The target is an acylphosphatase-like domain-containing protein from Drosophila.

Target sequence: MSLRYELSEPIAVYRVSYKLFLPDVKALMPRAAQKANELNVRGYMTYTQCGYAVSGELEGTQEKLEQMMSWLQQETPKGSELPQFGQYQLQLKPGYDDFFCC

Starting nanobody, numbered sequentially along the chain: QVQLVESGGGLVQAGGSLRLSCAASGYISSISTMGWYRQAPGKERELVAGININVGLKYYADSVKGRFTISRDNAKNTVYLQMNSLKPEDTAVYYCAAPDQFDFDRRYWGQGTQVTVSS

Predicted structure:
């Protein structure tokens, strides 16, 4: 049995891919960046499909990712396309130091 | 390759309940979100409810919120739609669908199951 410090036990950092469909992606991006900063969620959001979709990656603790994904889902219009979130992918170390939109 | 198989449809009186099931098989590691769409005759297919299999994050269309409940059984790779307080306007063919998590433009569909709500 290995002895481990309680050295800020590496809080498990996960990454999730996503794609969302909405009519005004440019209005979402600054709000998403603000929400990600509030939650300490990192990653990116990029514009796809002629302004009708965004996709990207989210990185953070499982709890914060759940909050970010829930927020993103609430911000998408209802009734046309299922918001898409990938599986959690455990990271050995963080791959992002910010949340950026491009 | 993923196969989705729906079951549980049928004829029910208004106010009644039905429970739909969607069982996934095959390369199920390629799916992470599953949902239900429905299409009534002469109408466009519409999203009804969805669930992220890993997190359990759920989505409901406004027309079914409070009456329908989506849930999952990860051990059986199955998603359920509990439909309560059914109305004639819920009559449709219900389809299970799951996007491929590695190619979000690819989506797997079930064959559909008929739900008919009589007044």

All structures and effects on binding described here are computed predictions, not measurements.

## Trial 1: N54, K58 and F104

The binder edits are N54->L, K58->R and F104->L. In CDR2, N54 lies against target Q87 and Y88, and the K58 backbone hydrogen-bonds to target Q73. In CDR3, F104 covers target S17, Y18, K19 and Q84.

Predicted binding with these edits worsens sharply. The binder has no reliable placement, so contacts cannot show which edit is responsible. The starting design remains the parent sequence, the best so far and the base for further edits.

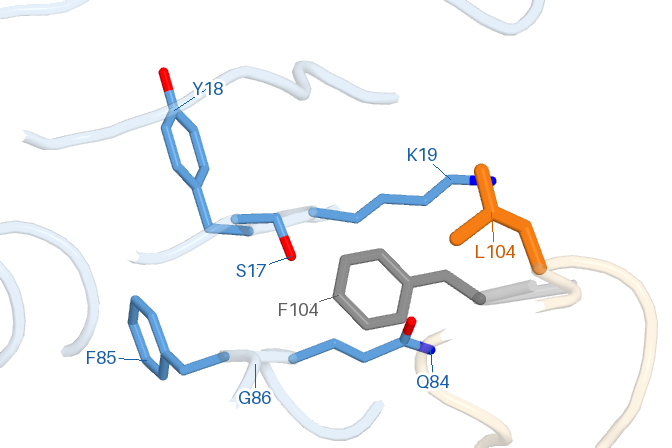
F104->L overlaid on the earlier pose, with the old side chain gray, the new one orange, and target S17, Y18, K19 and Q84 to G86 blue. Throughout, dashed lines are the polar contacts of just the one model drawn; a bond that most other predictions lack is treated as absent in the text.

## Trial 2: P99 and F104

P99->L and F104->Y change CDR3 residues that both touch target Q84, on a strand.

When you put them into the binder, predicted affinity falls steeply, and the pose becomes uncertain. Losing proline's rigidity or burying tyrosine's hydroxyl could be costly, but this trial cannot separate the two.

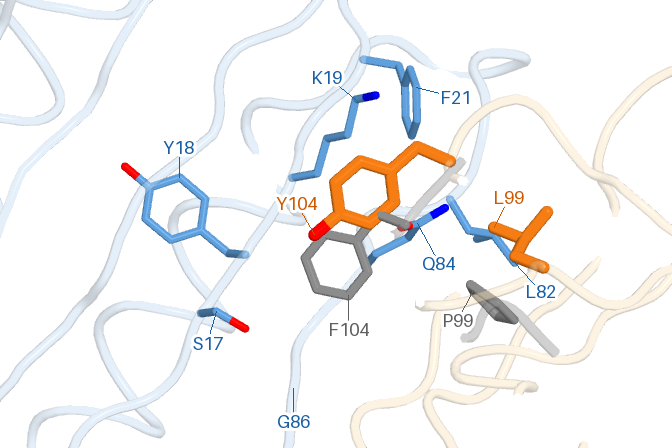
F104->Y and P99->L with target S17, Y18, K19, F21, L82, Q84 and G86.

## Trial 3: N52, Y59 and P99

This trial combines N52->D, Y59->G and P99->R. N52 grazes target F85 and G86, and P99 meets target Q84. Y59 rests on target Q73 and K78 and hydrogen-bonds to the backbone of target G79.

The combination greatly weakens modelled binding. No dependable complex emerges, though removing a whole aromatic side chain while adding charges near the interface is a plausible cause.

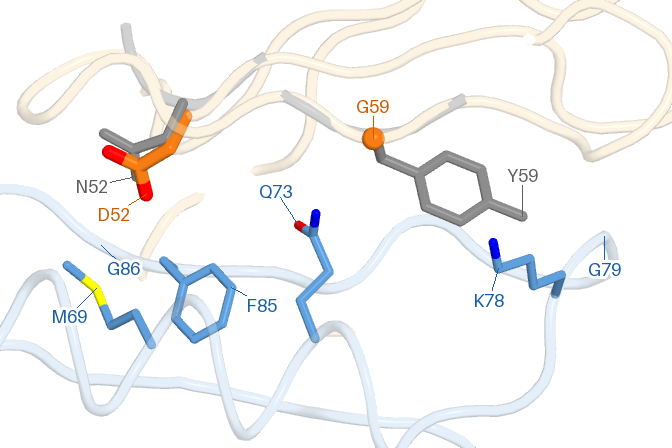
Y59->G and N52->D overlaid on the earlier pose, with target M69, Q73, K78, G79, F85 and G86.

## Trial 4: T33

T33->S removes a methyl group in CDR1. T33 packs against target L82 and hydrogen-bonds to the backbone of target F85.

In silico, the variant's affinity drops far below that of the parent sequence, and its pose is unresolved. Serine keeps the hydroxyl, so the methyl probably matters, either by covering the target's leucine or by orienting that hydroxyl.

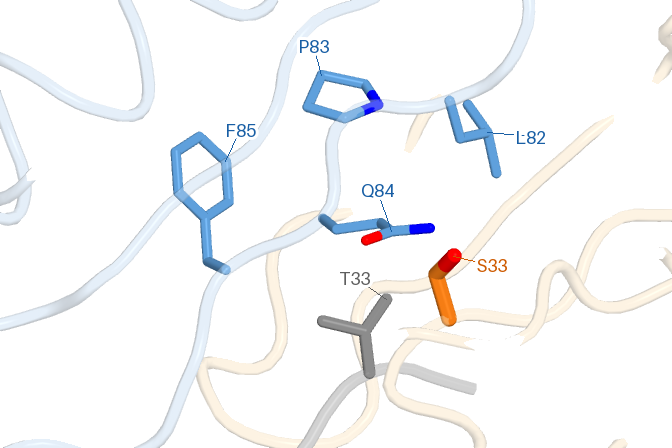
T33->S beside target L82, P83, Q84 and F85.

## Trial 5: K58

K58->L replaces a CDR2 residue whose backbone hydrogen-bonds to Q73 on the target's helix.

Predicted binding with K58->L holds. Leucine keeps the bond, which needs no particular side chain and likely explains the tolerance. Binder Y59 gains contact with target L82, while binder Y37 loses its hydrogen bond to that residue's backbone. The edit is not kept.

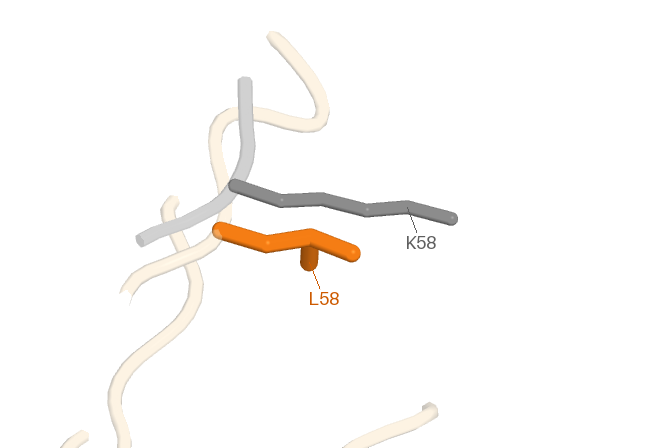
K58->L, with no target residue near enough to draw.

## Trial 6: T33 and F104

T33->S now comes with F104->W. The threonine contacts target L82 and F85, and the phenylalanine spans target S17 to K19 and Q84.

With this pair in the binder, expected affinity falls a long way, and no trustworthy pose is found. T33->S was damaging alone, so we learn little about tryptophan.

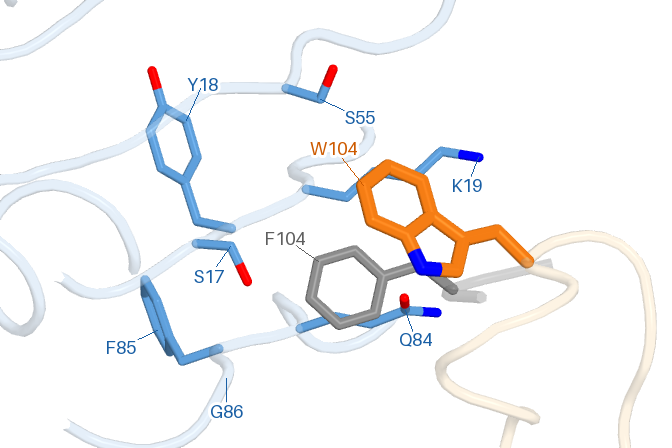
F104->W among target S17, Y18, K19, S55 and Q84 to G86.

## Trial 7: S32

S32->Y enlarges a CDR1 residue that hydrogen-bonds to the backbone of target F85 and touches target G86 and Q87.

The edit strengthens predicted binding and enters the parent sequence. Y32 lies along target Q84 to G86, and the pose shifts. Binder I31, T33 and Y37 lose hydrogen bonds, but N52 now packs against target F85, while N54 bonds to the F85 backbone and touches target G86. The gain may come from both the ring's packing and the closer fit of CDR2.

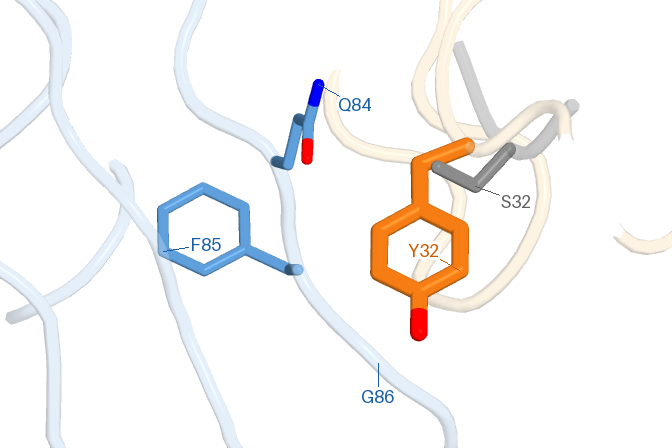
S32->Y with target Q84, F85 and G86, the old binder overlaid on the new pose.

## Trial 8: I53, F104 and R107

The edits are I53->L, F104->W and R107->K. I53 has no stable target contact, F104 now touches target K19, F21 and C50, and R107 in CDR3 forms a salt bridge with target E81.

Computed affinity declines relative to the parent sequence. L53 stays out of steady contact, W104 meets target Y18, K19 and Q84, and K107 keeps the bridge. The pose shifts again: binder Y32 trades target Q84 and F85 for Q87, and binder N54 loses its bond to F85, which may explain the decline.

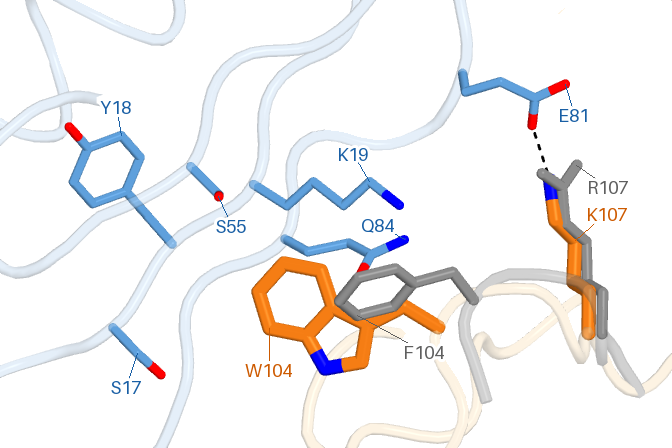
F104->W and R107->K with target S17, Y18, K19, S55, E81 and Q84, the old binder overlaid on the new pose.

## Trial 9: M34 and R107

M34->I changes a CDR1 residue without lasting target contact, and R107->K again changes the partner of target E81.

Modelled binding with the pair improves, and both edits are carried forward. K107 retains the salt bridge and I34 makes no steady contact, so the contacts do not explain the gain.

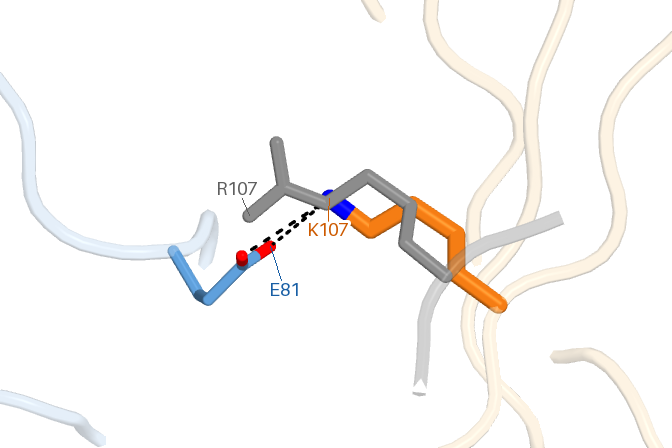
R107->K facing target E81.

## Trial 10: T33

T33->S is tried in the updated parent sequence, where T33 touches target L82 but no longer bonds to target F85.

When you make this edit, predicted affinity falls sharply. S33 hardly reaches target L82, supporting the inference that threonine's methyl supplies important hydrophobic packing.

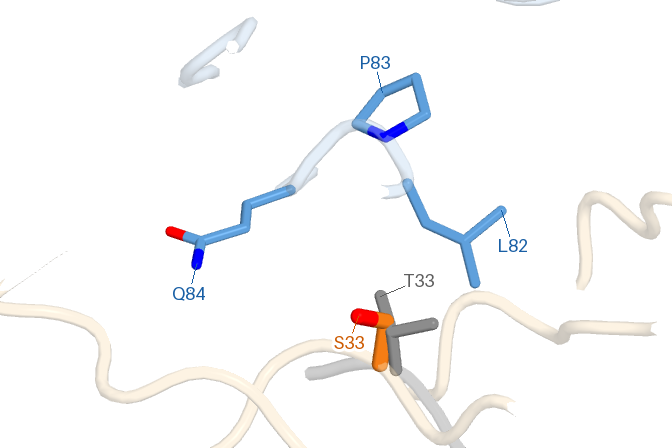
T33->S beside target L82, P83 and Q84.

## Trial 11: Y32, G50 and N54

Here Y32->S joins G50->T and N54->F. Y32 covers target Q84 to G86, and G50 in CDR2 skims target L82. N54 bonds to the target's F85 backbone and touches G86 and Q87.

Together they greatly weaken expected binding. T50 gains packing against target L82, but S32 makes only faint contact, and F54 keeps its neighbours without the hydrogen bond. These losses along the target strand probably outweigh the added packing.

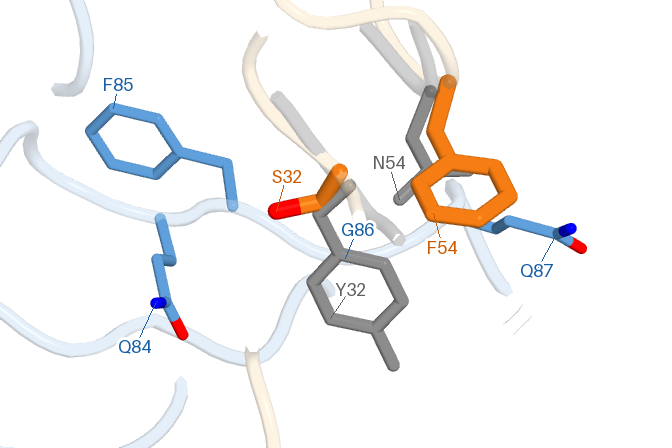
N54->F and Y32->S along target Q84 to Q87.

## Trial 12: Y32, N54 and K107

Y32->N and N54->S shrink residues lying along target Q84 to Q87, while K107->Q removes the charge paired with target E81.

In silico, affinity ends up far below that of the parent sequence. The pose is too uncertain to read, but weakening strand contacts and a salt bridge together could account for this.

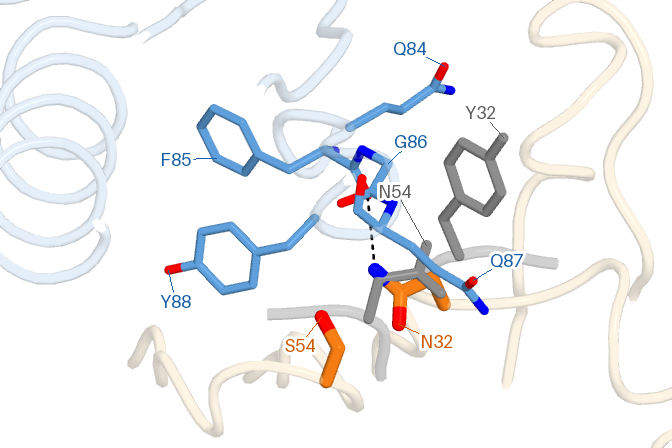
Y32->N and N54->S along target Q84 to Y88.

## Trial 13: L57 and F104

The edits are L57->W and F104->W. L57 in CDR2 sits against target F85 and helix residues M69, S70 and Q73. F104 currently touches target K19, F21 and Q84.

Predicted binding with both tryptophans worsens greatly, leaving no credible pose. The leucine's site may be too tight for an indole ring, although neither edit is isolated.

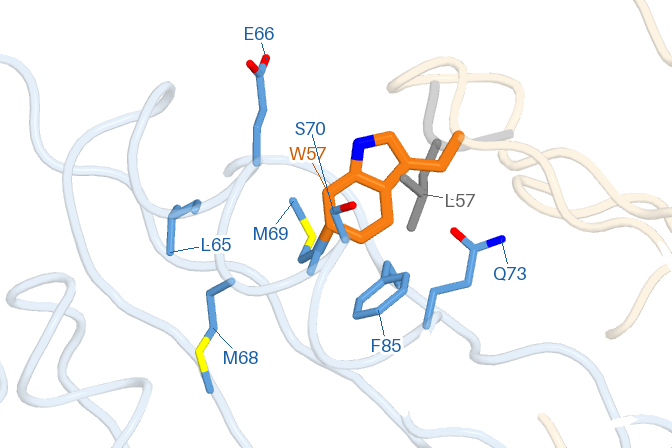
L57->W among target L65, E66, M68, M69, S70, Q73 and F85.

## Trial 14: Y32, P99 and F104

This trial makes Y32->A, P99->V and F104->W. All three old residues border target Q84, P99 only faintly. Y32 also covers target F85 and G86, and F104 reaches target K19 and F21.

When you put these into the binder, computed affinity rises, and all three join the parent sequence. A32 has little contact, V99 packs against target Q84, and W104 spreads across target S17 to K19 and Q84 to G86. Binder T33 gains a hydrogen bond to target Q84.

Tryptophan may be taking over surface that tyrosine vacates. That would fit its poor showing alongside Y32 in trials 8 and 13, but no single edit can be credited.

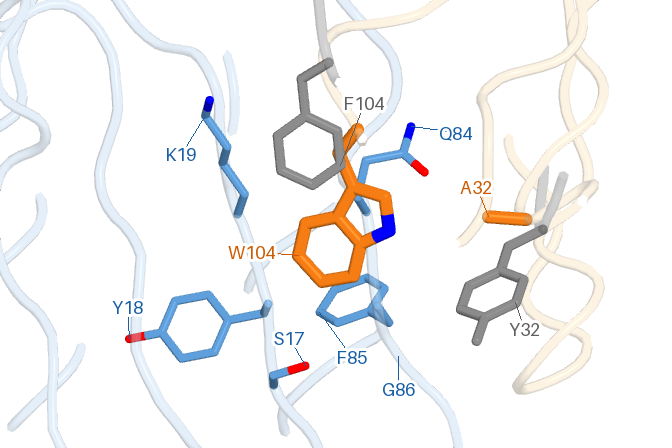
F104->W and Y32->A with target S17 to K19 and Q84 to G86, the old binder overlaid on the new pose.

## Trial 15: G50 and W104

G50->I adds bulk where glycine brushes target L82, and W104->M replaces the ring spanning target S17 to K19 and Q84 to G86.

The pair severely weakens predicted binding, and the binder cannot be placed with confidence. Crowding near target L82, loss of the broad aromatic surface, or both may be responsible.

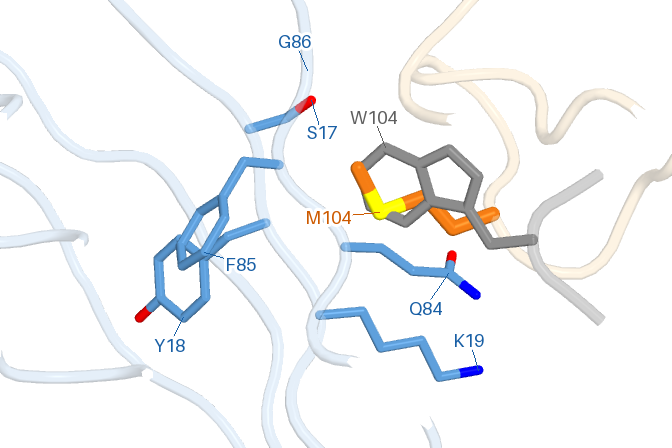
W104->M with target S17 to K19 and Q84 to G86.

## Trial 16: I34, L57 and V99

The edits are I34->F, L57->T and V99->S. I34 grazes target L82, L57 contacts target M69, S70, Q73 and F85, and V99 rests on target Q84.

Modelled affinity declines steeply relative to the parent sequence. F34 remains marginal. T57 keeps target M69 and hydrogen-bonds to Q73 but loses S70 and F85, while binder S99 bonds to target Q84. Binder T33 and N52 lose their hydrogen bonds. The new polar contacts seem a poor exchange for these bonds and the nonpolar packing.

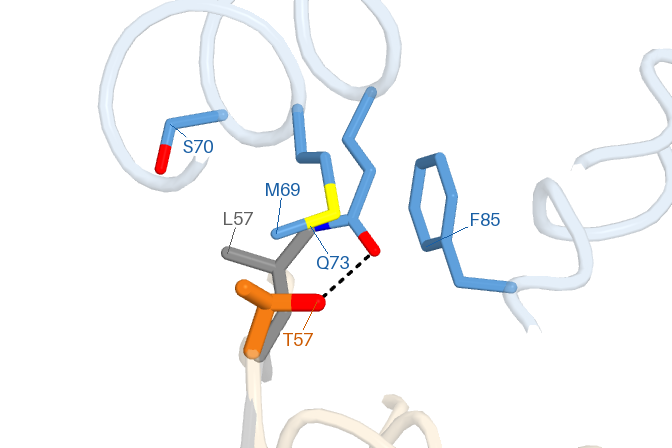
L57->T with target M69, S70, Q73 and F85.

## Trial 17: I51, N52 and N54

I51->W, N52->D and N54->Q all fall in CDR2. I51 only skims target L82, whereas both asparagines hydrogen-bond to the backbone of target F85.

Expected binding with this set is far worse. W51 has no steady contact, D52 and Q54 lose the bonds, and binder L57 and K58 let go of target Q73. The loop appears to depend on precisely placed amides.

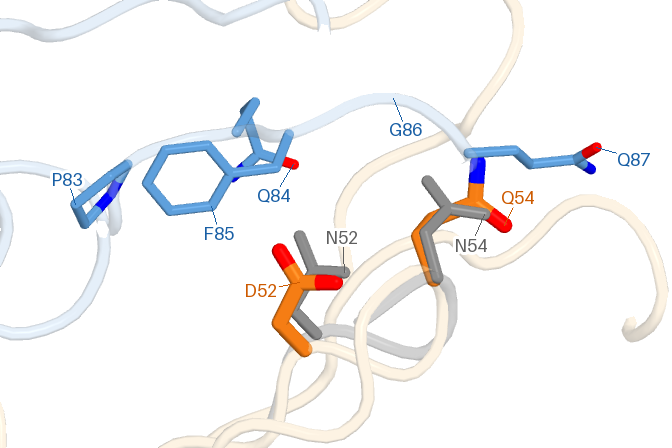
N54->Q and N52->D along target P83 to Q87.

## Trial 18: N52

N52->D alone swaps the amide bonded to the target's F85 backbone for a similarly sized carboxylate.

With this edit, predicted affinity falls. D52 only brushes target P83 to F85, and binder K58 loses its bond to target Q73. Aspartate's charged side chain cannot donate a hydrogen bond, a likely cause. The larger drop in trial 17 suggests a further cost from at least one other edit there.

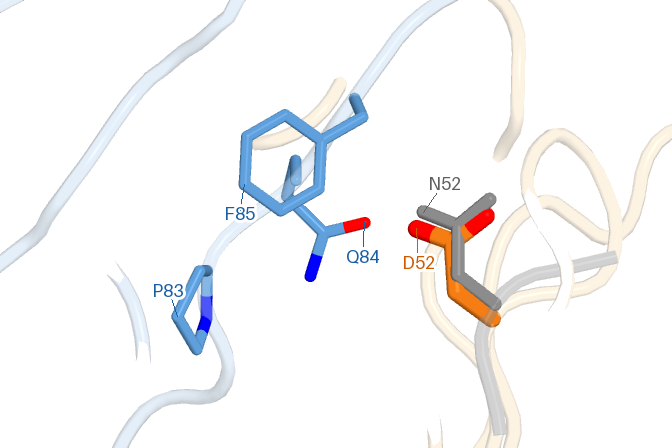
N52->D beside target P83, Q84 and F85.

## The final design and the target's preferences

The best design comes from trial 14 and differs from the start by S32->A, M34->I, P99->V, F104->W and R107->K. It is predicted to bind far better than the start, with a confidently modelled interface.

Final sequence: QVQLVESGGGLVQAGGSLRLSCAASGYISSIATIGWYRQAPGKERELVAGININVGLKYYADSVKGRFTISRDNAKNTVYLQMNSLKPEDTAVYYCAAVDQFDWDRKYWGQGTQVTVSS

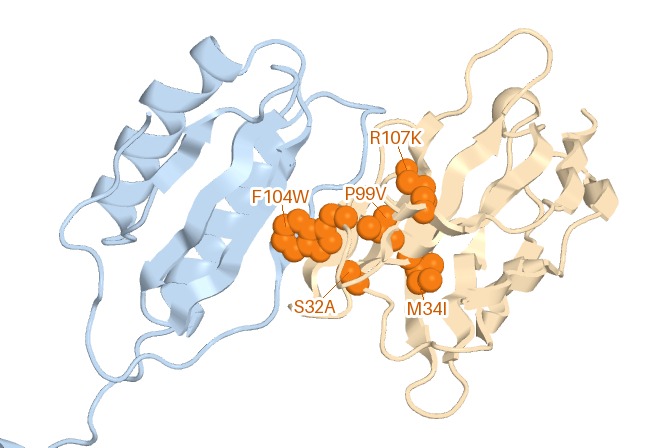
The final complex, with the target pale blue, the binder pale orange and side chains that differ from the start as orange spheres.

The predictions favor a binder built around the target's E81 to Y88 stretch. On the binder, threonine at 33 packs against target L82 and bonds to Q84, and asparagines at 52 and 54 bond to the target's F85 backbone. T33 and N52 have the firmest support, because single edits test them.

Around this centre, the favored design sets L57 against the target helix, V99 against target Q84, and W104 across the strands, probably helped by a small residue at 32. Binder D105 and K107 complement the charges of target K19 and E81. Position 58 makes contact through its backbone and accepts leucine as well as lysine.

The predictions argue against serine at 33 and aspartate at 52. Less certainly, since these edits came in groups, they also disfavor enlarging G50, replacing N54 or L57, stripping the ring from Y59, neutralizing position 107, and pairing Y32 with W104.